Client: The target is an ABM domain-containing protein from Chloroflexota.

Target sequence: MYGTIARMRIKPGAEALFRAQMDAMGNMSLQGHGWISTMIYQSDSDPREVWMAVTFESREAYHANAQRPNQHMHYLLMRGCIEEDPEWHDGEIVAQMPAGWLDRTRDAEGARQAQRSSATETAGA

Starting minibinder: MPKLSDIRISGVYVDEDGNVHVELSMEDDGELVTPILRFTPEKFILFLKFLKSNGAKSDYDEYEQ

Backbone model:
């Protein structure tokens, strides 16, 4: 998996518009082409500072999407809501651990291990 | 370099759930770019004001019969 983490600063008064654009893009234009997810969070210390994390299946999918004709318009729309160019931090995603991922693997075998707790190596786990 | 004023609103459609589908169009490096964005009605109004305040045109502006 590959993607970016981008820092952006929203223009004063453009917060609702920025969210409306991101919702619109997430509903239609990002689907397919190796896109996995987008997360956007707002800094507690500055409500106009947002961080966007975009995840793609591969480095190739990420770069191919950046070259799509429609992607230029999407960036132009987003750029109109922010004060300056985003800070892009592109990279390989080396770990992803969603909530409950550990419980799902442990439910398949952890319930069996709980029943066999006398045979486990757990001295204080 | 394309600008926000180069974007046209080339189509608007309201679906059965009341969501607004907006077709935009823009020429970028000789290629026509036509994404479709979907908004709730309230968010569509915000988006429309943004585009018009940045000089975008609508094909519907010629519809004055």

Consultant: All structures and outcomes here are computed predictions, with no binding measurements behind them.

Client: The first step is L4->K/L24->H/I36->M. How does it fare?

Consultant: It ranks far worse, and the starting design remains the parent. In that design, loop residue L4 rests against the target's L76 and L77, L24 on the second strand meets the target's M73, and I36 on the third only grazes the target's M28. The variant cannot be placed reliably, so its contacts are unknown. Putting charged or polar groups against a hydrophobic patch is a plausible cause, though no single edit can be blamed.

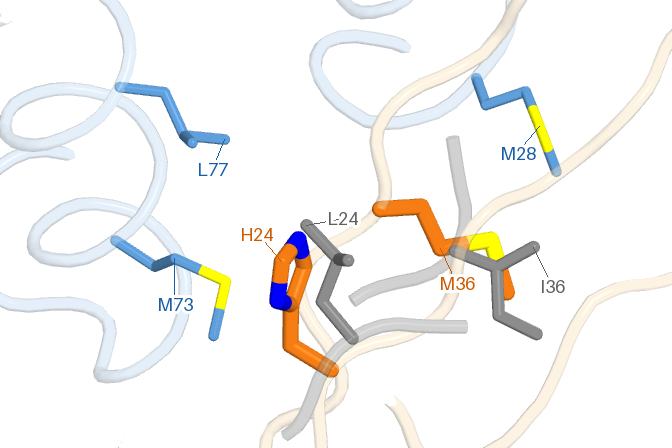
L24->H and I36->M, overlaid on the parent's pose near target M28, M73 and L77, with old side chains gray, new ones orange and target residues blue. Throughout, dashed lines are the polar contacts of just the one model drawn; only those that persist from model to model count as bonds in the text.

Client: What about P35->E, on the third strand?

Consultant: Predicted binding is improved, and this becomes the parent. Proline lay against the target's M73. Glutamate keeps that contact and reaches the target's N70 and H74, hydrogen bonding to both. It probably suits the spot because its carbon stem can cover methionine while its carboxylate accepts bonds from the polar neighbors. Elsewhere, the binder's M26 and F50 pick up target H72 and C81, while its L4, E31 and F47 lose target L76, P69 and L17, respectively.

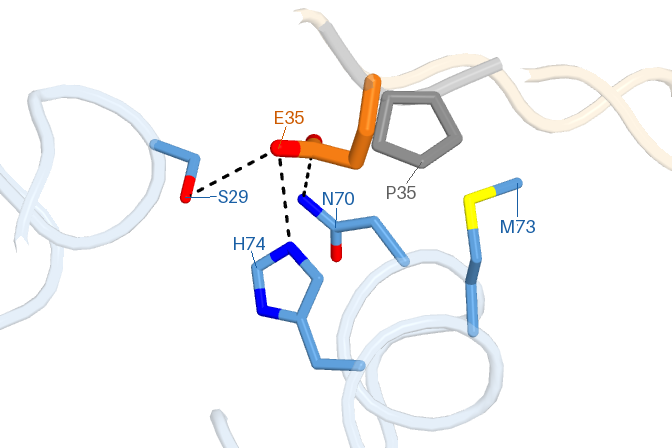
P35->E with target S29, N70, M73 and H74.

Client: And R38->V, further along that strand?

Consultant: Predicted binding is essentially unchanged, so the parent stays. Arginine only brushes the target's A24, and valine does the same. Neither the length nor the charge of this side chain seems to contribute much.

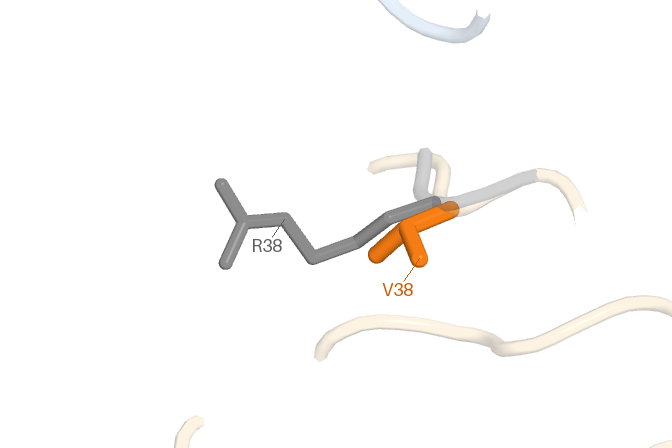
R38->V, with no target residue near enough to be shown.

Client: What does P2->L/L46->W/F47->L do?

Consultant: The combination is expected to hurt and is dropped. In the binder's opening loop, L2 makes firmer contact with target L76 than proline did. In the helix, W46 keeps the leucine's contact with target A16 and adds L17. However, F47 lay against target Q21 and L77, whereas the smaller L47 merely skims L17 and Q21. The salt bridge from binder K43 to target D23 also disappears. These losses may outweigh the added hydrophobic contact, but the edits are not separated.

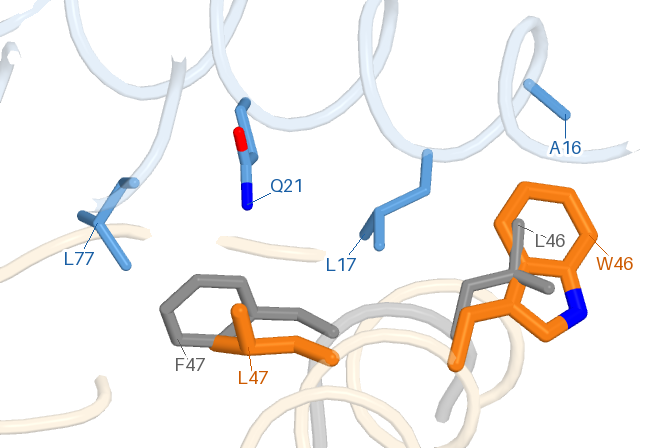
F47->L and L46->W with target A16, L17, Q21 and L77.

Client: How does F39->W compare with the parent?

Consultant: It underperforms in silico and is not kept. F39, on the third strand, covers the target's A20 and A24, whose small side chains leave room for a ring against their helix. Tryptophan lies on A20 and Q21 instead. The binder's F47 shifts from Q21 to L17, its L37 loses target M25, and its D28 loses a hydrogen bond to target H72. The larger ring seems to disturb the fit around it.

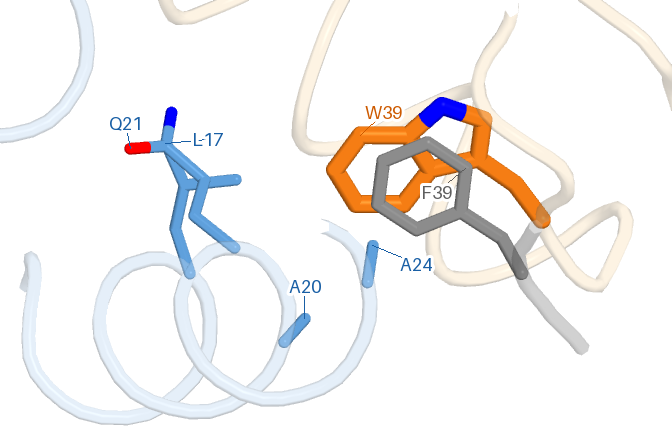
F39->W with target L17, A20, Q21 and A24.

Client: What happens with L51->Y, in the helix?

Consultant: This edit is expected to reduce affinity sharply, so L51 stays. Leucine made only glancing contact with the target's L77. Tyrosine presses against both Q21 and L77, hydrogen bonding to Q21 and to the backbone of L77, while the binder's F47 loses Q21. The contacts alone do not explain so large a drop. Crowding of F47 or the cost of burying a hydroxyl might contribute, and new hydrogen bonds clearly do not guarantee a better ranking.

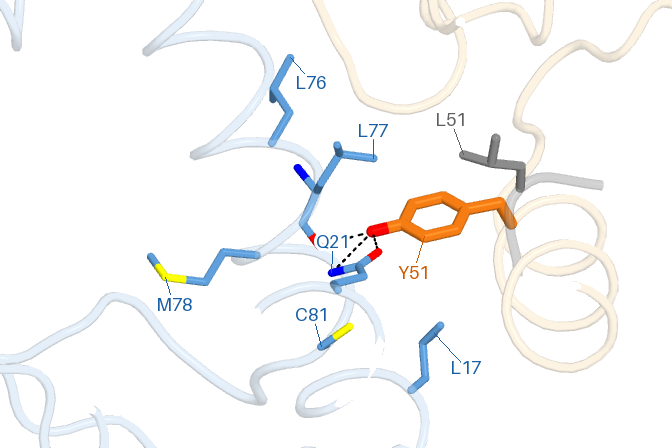
L51->Y with target L17, Q21, L76, L77, M78 and C81.

Client: Next is K3->Y/D28->E/F39->K. What is the prediction?

Consultant: It ranks far below the parent and is set aside. Loop position 3 only grazes target L76 with either side chain. On the second strand, E28 preserves the aspartate's hydrogen bond to target H72 and also leans against that residue. The conspicuous change is at 39, where lysine hardly reaches the target's A20, Q21 and A24. The binder's L37 and L46 also lose target M25 and A16. A flexible, charged chain is probably a poor substitute for a ring over alanines, although the other edits may contribute.

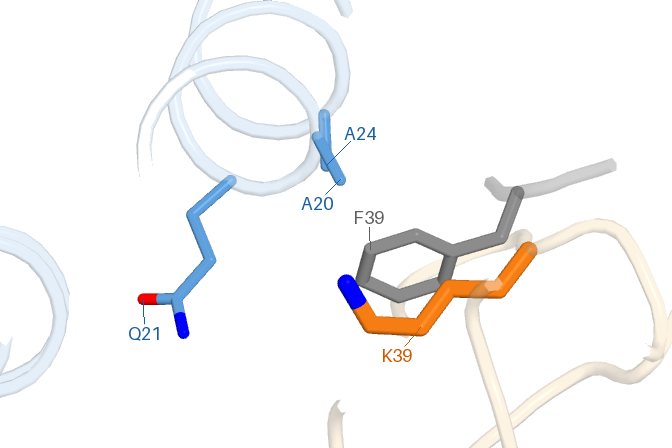
F39->K with target A20, Q21 and A24.

Client: And D28->W/I36->A/F39->W?

Consultant: Predicted binding is reduced, and the parent is retained. W28 gives up the hydrogen bond to target H72 and lies against P69 and H72. A36 brushes target M28, where the parent's isoleucine had no lasting contact. This time W39 covers target A20 and A24 and hydrogen bonds to the backbone of A20. The binder's opening loop gains contact with H72 and L76, while its M26 loses L76. Since tryptophan at 39 also hurt alone, it is a reasonable suspect, and the effects of the other edits remain unclear.

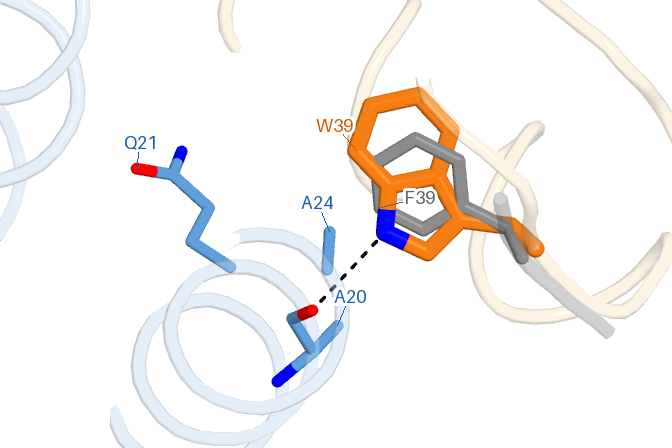
F39->W with target A20, Q21 and A24.

Client: How about P2->L/I36->T?

Consultant: The pair outperforms the parent in silico and replaces it. Both positions are peripheral: L2 skims target H72 and L76, where proline skimmed only L76, and T36 lightly touches target M28. Nearby, the binder's L4 regains L76 and its E35 settles against M28, while its I7, L37 and F50 lose target M73, M25 and C81, respectively. Threonine suits an exposed strand, so a subtle adjustment of the fit is possible. The contacts give no clear explanation, and neither edit can take the credit alone.

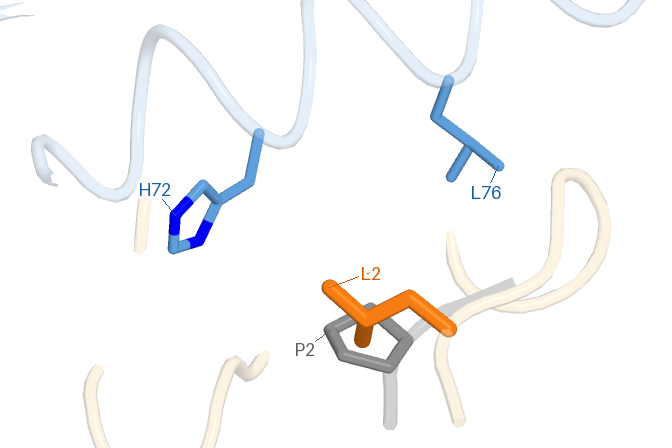
P2->L with target H72 and L76.

Client: What comes of M1->S/A56->V/Y63->W?

Consultant: These edits are expected to help, and all are carried into the new parent. They lie in the binder's loops, and none makes a persistent contact with the target before or after. The gains appear elsewhere: binder L24 reaches target L77, and binder E35 fits more closely against target N70 and M73. That suggests an indirect effect on the binder's shape or placement, without showing which edit is responsible.

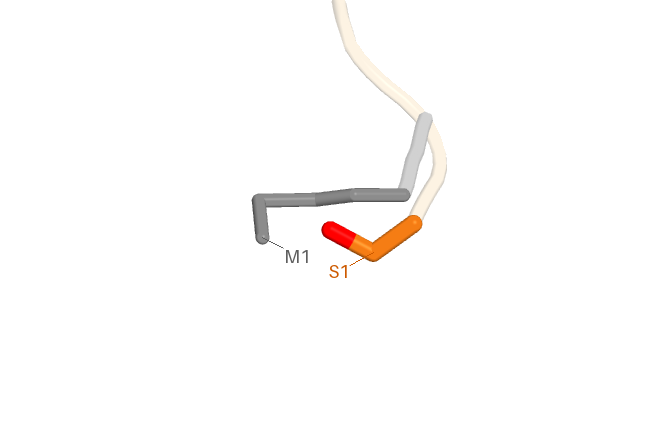
M1->S, with no target residue within drawing range.

Client: Does R38->K make a difference?

Consultant: It ranks about level with the parent, which keeps its arginine. Lysine retains the positive charge and the same faint contact with the target's A24 and N27. As with valine, the result suggests a tolerant position at the edge of the interface.

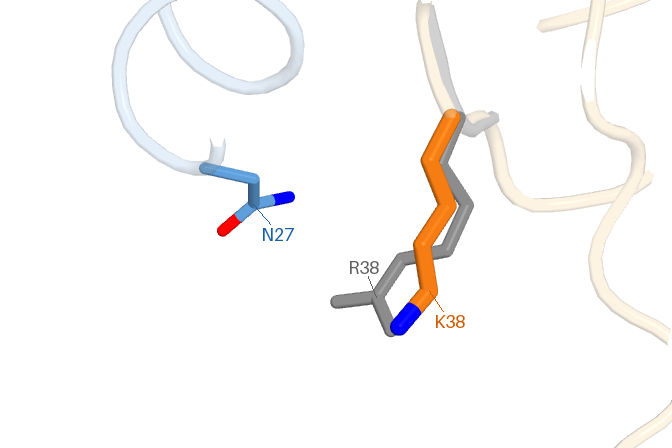
R38->K with target N27.

Client: And E31->Q, on the same strand?

Consultant: Predicted binding hardly moves, and the edit is not adopted. Glutamate and glutamine both just graze the target's P69. Proline offers no charge to pair with, which may be why removing the negative charge matters so little.

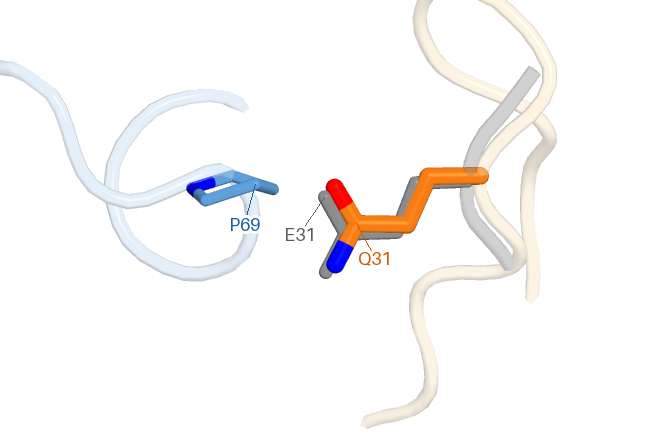
E31->Q with target P69.

Client: What does L24->F give?

Consultant: A large drop in predicted binding, so the leucine stays. Binder L24 spans the target's M73 and L77, which lie one helical turn apart. Phenylalanine keeps only M73, and the binder's F39 also loses target A20. Being hydrophobic is apparently not enough here: a branched leucine seems to fit where a flat, rigid ring does not. Histidine at this position, in the first step, may have had a similar problem of shape.

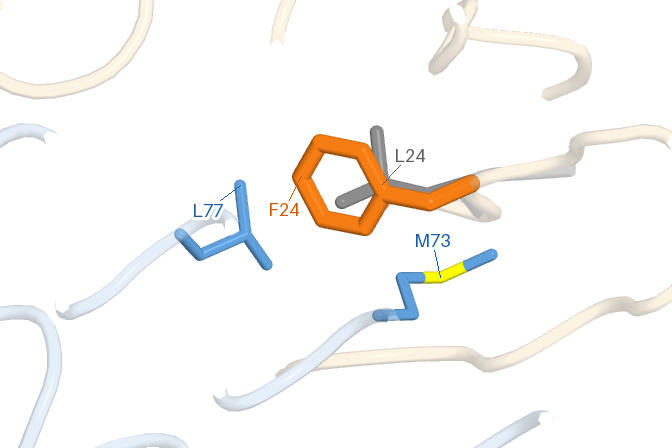
L24->F with target M73 and L77.

Client: How does R38->Y/F39->Q turn out?

Consultant: It underperforms badly in silico and is discarded. Y38 brushes target A24 and N27 just as arginine did. Q39 keeps only a trace of contact with target A20, where phenylalanine covered both A20 and A24, and the binder's L37 loses A24 too. Because position 38 tolerated other edits, the polar replacement at 39 is the likelier cause, though it is not isolated. With the tryptophan and lysine variants, this suggests that both size and nonpolar character matter there.

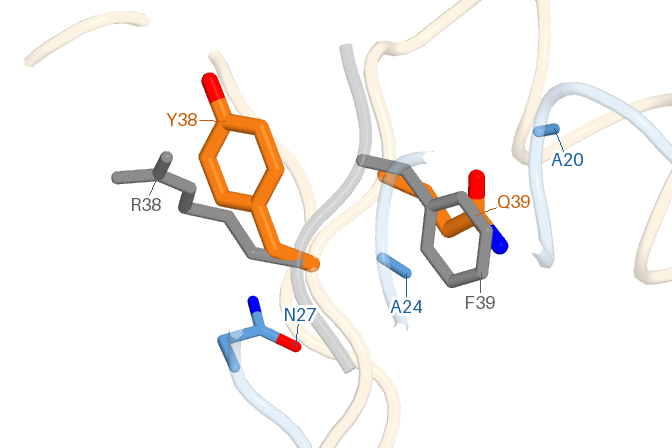
F39->Q and R38->Y with target A20, A24 and N27.

Client: What about S25->H/V33->I?

Consultant: Predicted binding is about the same, and the parent stands. On the second strand, H25 is as marginal to target M73 as serine was. On the third, I33 sits against target P69, N70 and M73, just like valine. The binder's L24 loses target L77 and its M26 loses target H72, with no evident net cost. Position 33 appears to have room for either branched side chain.

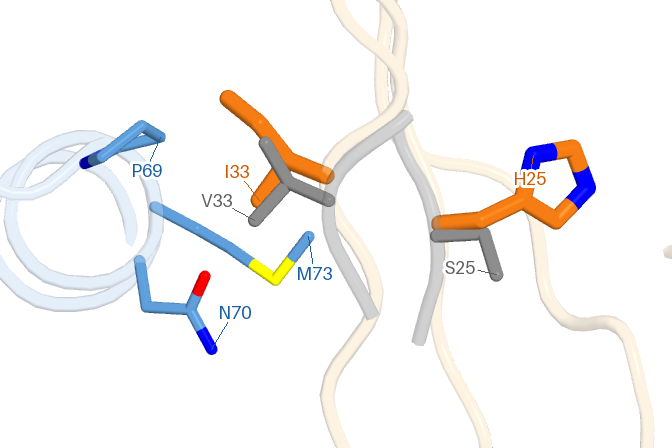
V33->I and S25->H with target P69, N70 and M73.

Client: And R38->V/F47->D?

Consultant: That is expected to reduce affinity greatly, and it is rejected. V38 still grazes target A24 but no longer N27. D47 hydrogen bonds to target Q21, giving up the ring's broad contact with Q21 and L77, and binder E35 loses target M28. Valine at 38 was neutral alone on an earlier parent, which points to the aspartate. A short, charged side chain probably leaves L77 poorly covered, and the hydrogen bond does not compensate.

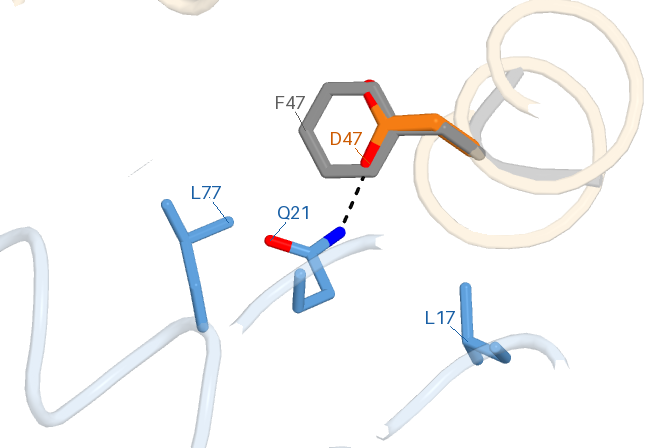
F47->D with target L17, Q21 and L77.

Client: Which design is best overall?

Consultant: The parent from step ten, which ranks far better than the start and has a confidently predicted interface. It carries M1->S/P2->L/P35->E/I36->T/A56->V/Y63->W.

Final sequence: SLKLSDIRISGVYVDEDGNVHVELSMEDDGELVTETLRFTPEKFILFLKFLKSNGVKSDYDEWEQ

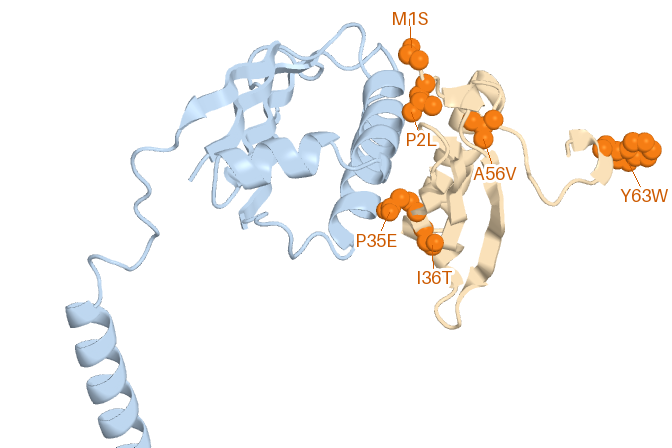
The final complex, with the target pale blue, the binder pale orange and side chains that differ from the start as orange spheres.

Client: So what does this target want from a binder?

Consultant: The predictions favor a closely fitted hydrophobic surface across two target helices. Binder L4, I7, L24 and M26 cover the patch formed by target M73, L76 and L77, with leucine preferred at 24, while valine or isoleucine at 33 meets P69, N70 and M73. Phenylalanine is favored at 39, over target A20 and A24, and at 47, against Q21 and L77. Binder L37, L46 and F50 extend this surface to target M28, A16, L17 and G80.

Polar groups are favored where they have partners, above all glutamate at 35, bonding to target N70 and H74. The model also has the backbone of binder T34 bonding to N70, binder D28 bonding to H72, and binder K43 pairing with D23. Positions 31 and 38 appear tolerant. The predictions argue against rings at 24, tryptophan at 39, tyrosine at 51, and polar or charged replacements for the phenylalanines at 39 and 47, even when an edit brings a new hydrogen bond.